# Fitting a nanobody to glycine cleavage system H protein

How does a binder cover a surface where hydrophobic side chains lie among acidic ones and exposed backbone? It has to bury the greasy parts without stranding polar groups that lose their water. The bacterial glycine cleavage system H protein poses this problem to a nanobody.

Target sequence: MSDKKYSREHEWVETGADGIATIGITVHAQDALGDVVFVDLPEVGRVLAAGEVAGVVESVKAAADVYAPLSGEVTEVNEGLRNDPSLANSDPLGAGWFFRVRPSAPDEFGTLLDEPGYAEFVKSAS

Starting nanobody: QVQLVESGGGLVQAGGSLRLSCTASGYTSRIRSMAWYRQAPGKERELVAAIFIGDKTYYADSVKGRFTISRDNTKNTVSLQMDSLKPEDTAVYYCNARASLGGSFLAPDFWGQGTQVTVSS

Predicted starting complex, target first:
């Protein structure tokens, strides 16, 4: 069972042992977007509020905002993804990660869906 | 609502040049990116060039080095300079804009009515 949590905006969140949260887009999101050609990532050091637009994904057929699923300071962005946006399609849950934050409001984790909850959300929303 | 108006299409000889222009009006403050698509008879519409946040650009392989997209944010205008035109560039060219509007996962698209580009051999 994955330790990933999910937002209703189709981001995944995975927290490492150091408490840093890694954020990316789900398999569903990259499938709906199509071939990703550009990503806009937040600047390191930016303080995000949960629900704030942190970036943008652009594809050959569509675009989507990427929201912050948790409040916190951006500690790292995926330069590999910026240089090769197709990683969002080929490895969305791994090498295609977007940015990392240091969470500032731990109670926000309870707002996120687990994997079964996200699967149910996607099925009911489609 | 965003309205897009294209201009600059026409008939040109192979090897020639055209400059397309597209002006956006209405609720333009939420436009995140603008692009040019084209559709030749019997083919699907394809992305030709796009300009994103920070003036970052994308070009289809078939037009790289020949086409240049640029944007004037003060006039909400995007232009496509098309050089070294080939008969295979013949198509209806459509201006596209994508806005960040809440309530849906994918950003809504806005389209112009298109402008015909015809490249004669």
């Amino acid at each position: 069972m994955s330790d990933k949590k999910y937002s209703r905006e189709h981001e995944w969140v995975e927290t490492g042992a150091d408490g840093i949260a890694t954020i990316g887009i789900t398999v569903h999101a990259q499938d709906a977007l199509g071939d990703v050609v550009f990503v806009d990532l937040p600047e390191v050091g930016r303080v995000l509020a949960a629900g704030e637009v942190a970036g943008v994904v652009e594809s050959v057929k569509a675009a989507a905002d990427v929201y912050a699923p948790l409040s916190g300071e951006v500690t790292e962005v995926n330069e590999g993804l910026r240089n090769d946006p197709s990683l969002a399609n080929s490895d969305p849950l791994g090498a295609g990660w977007f940015f990392r934050v240091r969470p500032s409001a731990p109670d926000e984790f309870g707002t996120l869906l687990d994997e079964p909850g996200y699967a149910e959300f996607v099925k009911s929303a489609s | 609502q965003v309205q897009l108006v294209e201009s600059g299409g026409g008939l040109v000889q192979a090897g020639g040049s055209l400059r397309l222009s597209c002006t956006a009006s209405g609720y333009t403050s939420r436009i995140r990116s603008m692009a040019w698509y084209r559709q030749a008879p019997g083919k699907e519409r394809e992305l030709v060039a796009a300009i994103f946040i920070g003036d970052k650009t994308y070009y289809a392989d078939s037009v790289k080095g020949r086409f240049t997209i640029s944007r004037d944010n003060t006039k909400n205008t995007v232009s496509l300079q098309m050089d070294s035109l080939k008969p295979e560039d013949t198509a209806v060219y459509y201006c596209n804009a994508r806005a960040s509007l809440g309530g849906s996962f994918l950003a809504p698209d806005f389209w112009g009515q298109g402008t015909q580009v015809t490249v004669s051999s």

All structures are predicted, and each reported effect rests on a computed assessment of the interface, not a measurement. Numbering is sequential along each chain and follows no antibody scheme. Each step alters the baseline, the best design so far.

## 1. Position 58

The binder's Y58, in CDR2, rests against target V37. What follows from changing Y to R at position 58?

Result: The design ranks far worse, and the model cannot place it reliably. A flexible, charged side chain probably covers valine less well than a ring does.

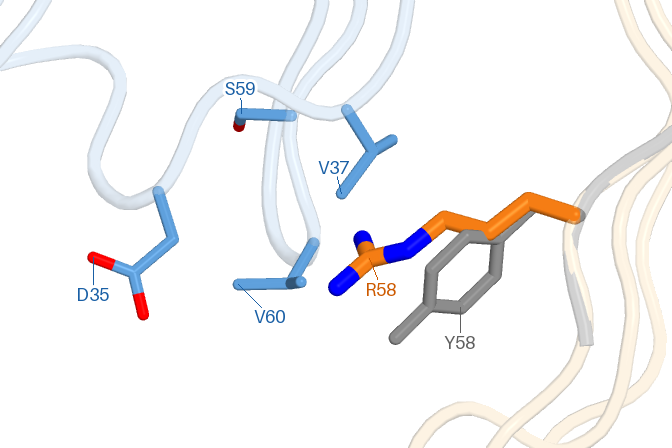
Y to R at position 58, laid onto the earlier pose near target V37 and V60, with the old side chain gray, the new one orange and target residues blue. In every panel, a dashed line is a polar contact in that particular model; the text follows the consensus of the predictions, so the two can differ.

## 2. Position 103

G103, in the binder's CDR3, has no lasting contact with the target. Does G to R at position 103 matter?

Result: The ranking hardly moves, so the baseline stays. Arginine forms a salt bridge with target E9, hydrogen bonds to the G51 backbone and touches Y67. Binder G102 also bonds to Y67, while binder R98 loses target A63. Extra contacts need not add up to a predicted gain.

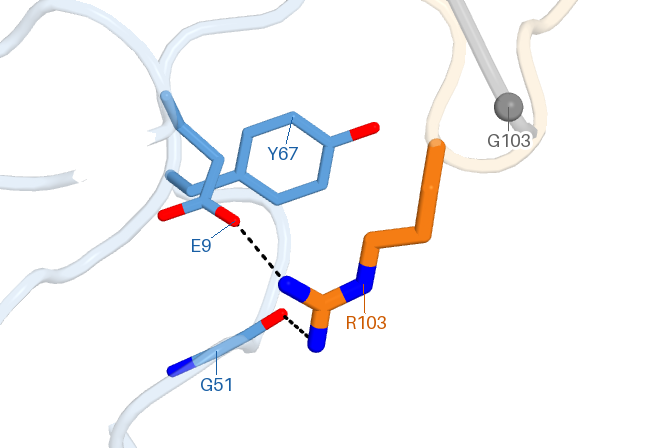
G to R at position 103, with target E9, G51 and Y67.

## 3. Position 53

The binder's I53, in CDR2, lies against target D40 and V56. How does I to F at position 53 fare?

Result: The modelled interaction gets weaker. Phenylalanine keeps D40 but loses V56, suggesting that branched isoleucine fits the valine better.

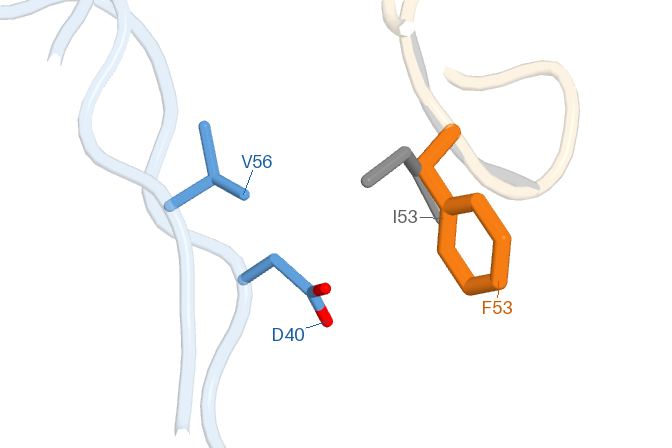
I to F at position 53, with target D40 and V56.

## 4. Position 53

The baseline's isoleucine still touches target D40 and V56. What about I to R at position 53?

Result: Predicted binding is about the same, and isoleucine stays. Arginine also loses V56 but forms a salt bridge with D40, which may supply the compensation that phenylalanine lacks.

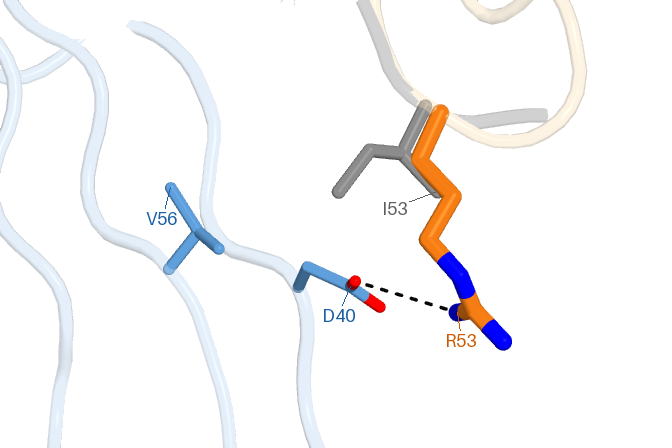
I to R at position 53, with target D40 and V56.

## 5. Positions 33 and 56

Binder S33, in CDR1, hydrogen bonds to target E58, and binder K56, in CDR2, leans on target F38. What happens with S to L at position 33 and K to Y at position 56?

Result: By the model, this variant is much less likely to bind, and its placement is uncertain. Leucine cannot hydrogen bond to E58, a plausible cause, though the pair of changes does not isolate it.

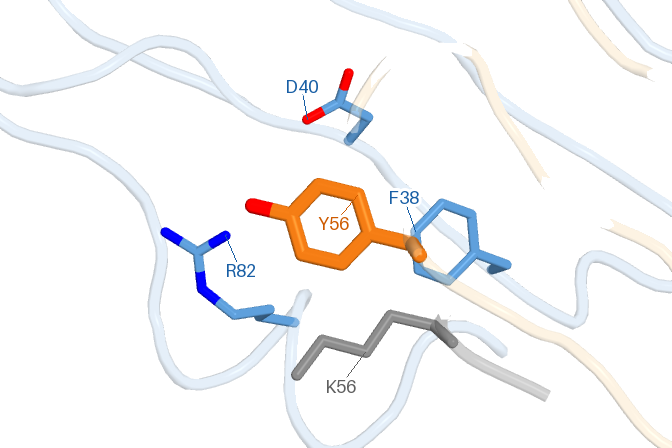
K to Y at position 56, with target F38, D40 and R82.

## 6. Position 98

The binder's R98, in CDR3, forms a salt bridge with target E58, bonds to the backbone of S59, K61 and A62, and lies along A62 and A63. What does R to L at position 98 do?

Result: It is predicted to diminish binding sharply, and no dependable complex emerges. Leucine's side chain offers neither charge nor hydrogen bond donors, so this polar network presumably collapses.

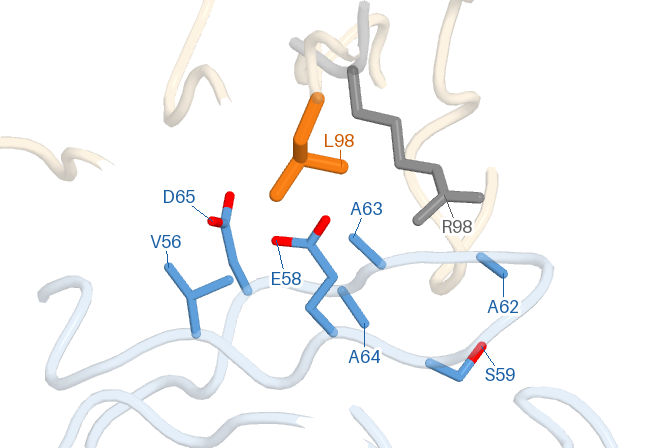
R to L at position 98, with target E58, S59, A62 and A63.

## 7. Positions 100 and 105

In CDR3, binder S100 hydrogen bonds to target D65, while binder F105 nestles among target H10, A29, A32 and A64. How do S to T at position 100 and F to L at position 105 fare together?

Result: They rank far worse, with no trustworthy geometry. Threonine keeps a hydroxyl, so the missing ring is the likelier cause, but either change could contribute.

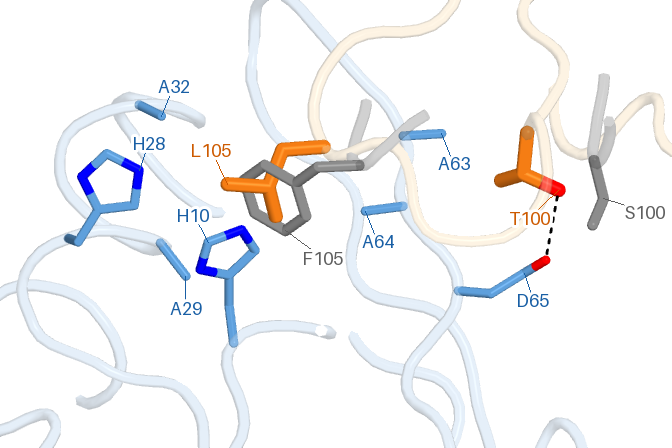
S to T at position 100 and F to L at position 105, with target H10, A29, A32, A64 and D65.

## 8. Position 33

Binder S33 offers its hydroxyl to target E58. What is the effect of S to F at position 33 alone?

Result: The modelled interaction gets much weaker, and the binding arrangement is unresolved. As with leucine in step 5, a bulky nonpolar group probably crowds the carboxylate while depriving it of a partner.

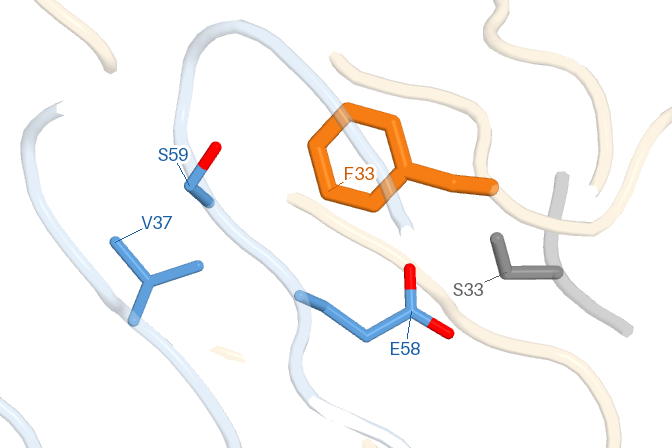
S to F at position 33, with target V37, E58 and S59.

## 9. Positions 106 and 107

In CDR3, binder L106 touches target L33 and A62, and binder A107 sits against target A63, bonding backbone to backbone. What comes of L to A at position 106 with A to N at position 107?

Result: Predicted binding falls steeply. Alanine holds no steady contact, and asparagine touches A63 without the backbone bond. Binder S104 gains a bond to target E9, while binder I53 loses target D40. The loop may sit less snugly, through either change or both.

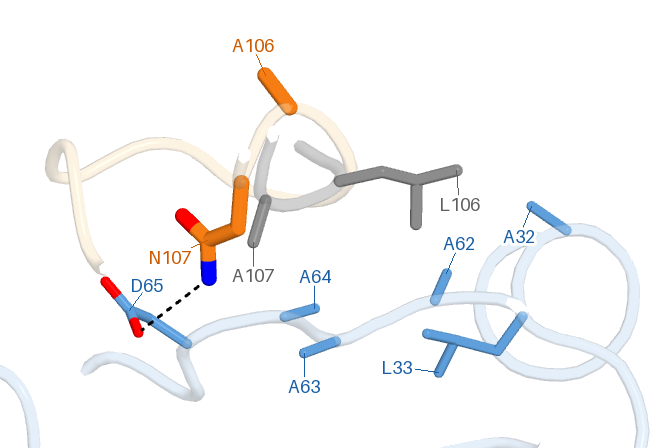
L to A at position 106 and A to N at position 107, with target L33, A62 and A63.

## 10. Positions 52 and 58

In CDR2, binder F52 covers target V37, F38 and E58, and binder Y58 also meets V37. What follows from F to H at position 52 and Y to A at position 58?

Result: The variant ranks far worse and cannot be positioned with confidence. Both changes reduce hydrophobic surface, which probably leaves V37 poorly covered.

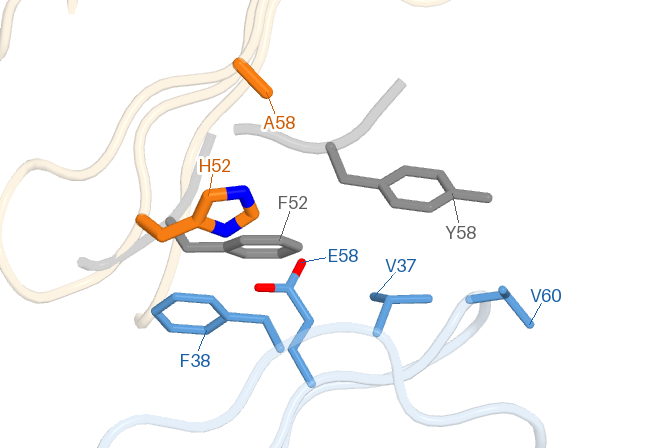
F to H at position 52 and Y to A at position 58, with target V37, F38 and E58.

## 11. Position 100

Binder S100 hydrogen bonds to target D65. What does S to R at position 100 bring?

Result: The design ranks about level, and serine stays. A salt bridge to D65 replaces the hydrogen bond, its value perhaps offset by the cost of ordering a long side chain.

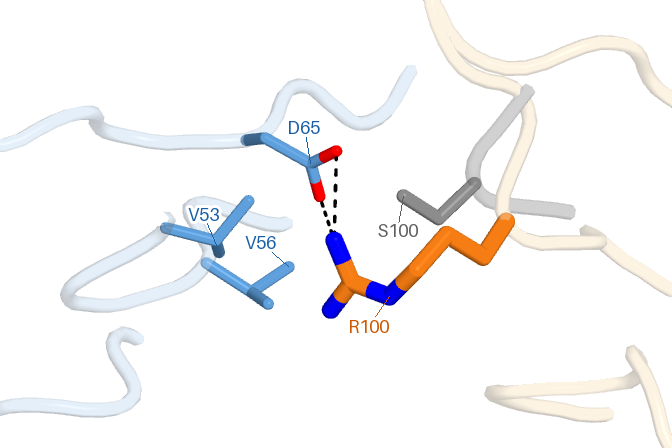
S to R at position 100, with target V53, V56 and D65.

## 12. Positions 105 and 109

Binder F105 sits among target H10, A29, A32 and A64, while binder D109, also in CDR3, only grazes target K61. How do F to W at position 105 and D to Q at position 109 fare?

Result: The pair is predicted to boost binding and enters the baseline. Tryptophan keeps the ring's contacts and reaches target E9, bonding to its backbone. Glutamine bonds to the K61 backbone, which binder R98 releases, and binder L106 loses target A62. The broader ring, the amide or both may be responsible.

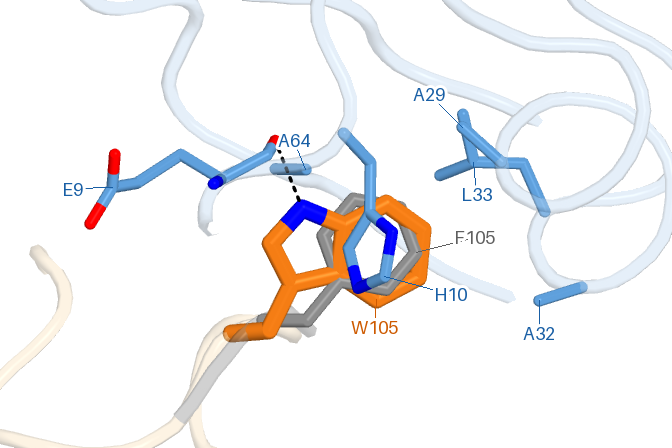
F to W at position 105, with target E9, H10, A29, A32 and A64.

## 13. Position 108

The binder's P108, in CDR3, makes no persistent target contact. Does P to D at position 108 matter?

Result: The modelled interaction gets stronger, and the change is carried forward. Aspartate has no persistent contact either, and binder W105 loses target E9, so the contacts do not explain the gain. Removing proline might relax the loop.

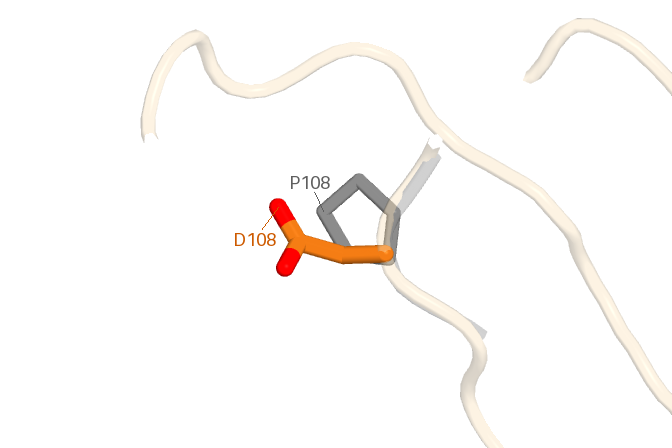
P to D at position 108, with no target residue near enough to draw.

## 14. Position 56

Binder K56 lies against target F38. What happens with K to M at position 56?

Result: By the model, binding is about equally likely, and lysine stays. Methionine touches F38 too, suggesting that this contact depends on a long chain more than on charge.

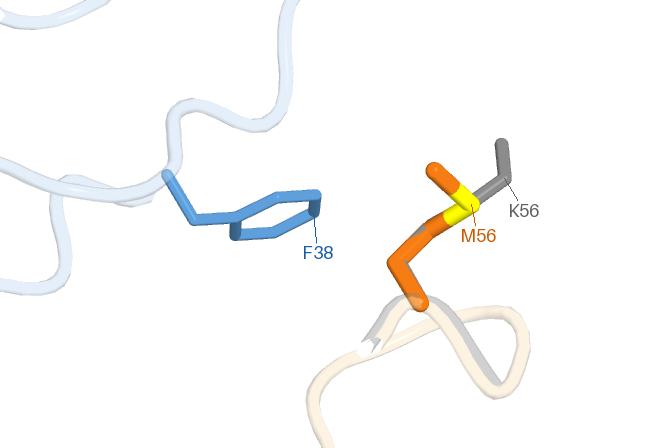
K to M at position 56, with target F38.

## 15. Positions 100 and 109

Binder S100 bonds to target D65, and binder Q109 to the backbone of target K61. What comes of S to K at position 100 with Q to D at position 109?

Result: The design ranks worse, and neither change is kept. Lysine only brushes target D65 and Y67, and aspartate only brushes K61. Binder R98 regains K61 but loses target A63, while binder W105 bonds to target E9 again. Losing the hydrogen bonds from positions 100 and 109 may outweigh these recoveries.

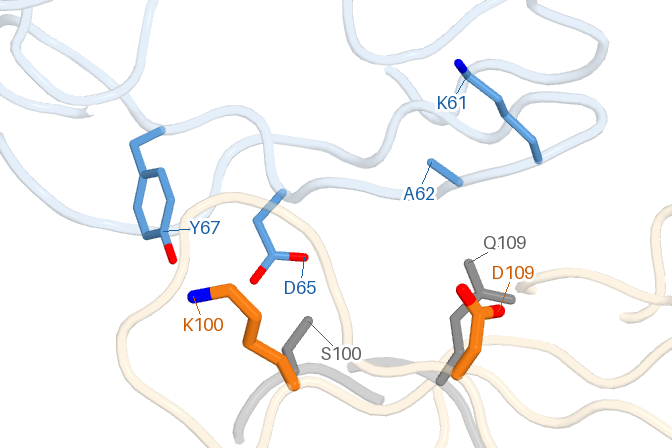
S to K at position 100 and Q to D at position 109, with target K61, D65 and Y67.

## What the target asks of a binder

The best design comes from step 13 and ranks far better than the start. It carries F to W at position 105, P to D at position 108 and D to Q at position 109.

Final nanobody: QVQLVESGGGLVQAGGSLRLSCTASGYTSRIRSMAWYRQAPGKERELVAAIFIGDKTYYADSVKGRFTISRDNTKNTVSLQMDSLKPEDTAVYYCNARASLGGSWLADQFWGQGTQVTVSS

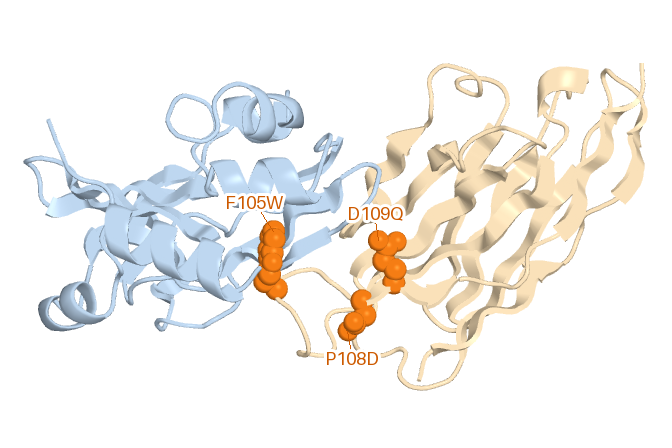
The final complex, with the target pale blue, the binder pale orange and side chains that differ from the start as orange spheres.

The predictions favor a polar center, with binder R98 and a small, hydrogen bonding S33 serving target E58. Nearby target backbone takes bonds from binder Y37, R98, A107 and Q109. In the confidently modelled final complex, target D65 pairs with binder R32 and S100, and position 100 also tolerates arginine.

Around this center they favor hydrophobic cover: aromatic binder F52 and Y58 over target V37, binder L106 against target L33, and a large ring at position 105. Tryptophan there ranks best alongside glutamine at 109 and aspartate at 108. Binder position 53 accepts isoleucine or arginine, and position 56 lysine or methionine.

The predictions argue against nonpolar replacements at binder positions 33 and 98, phenylalanine at 53, arginine at 58, and changes that thin the hydrophobic cover or break the backbone pairing with target A63.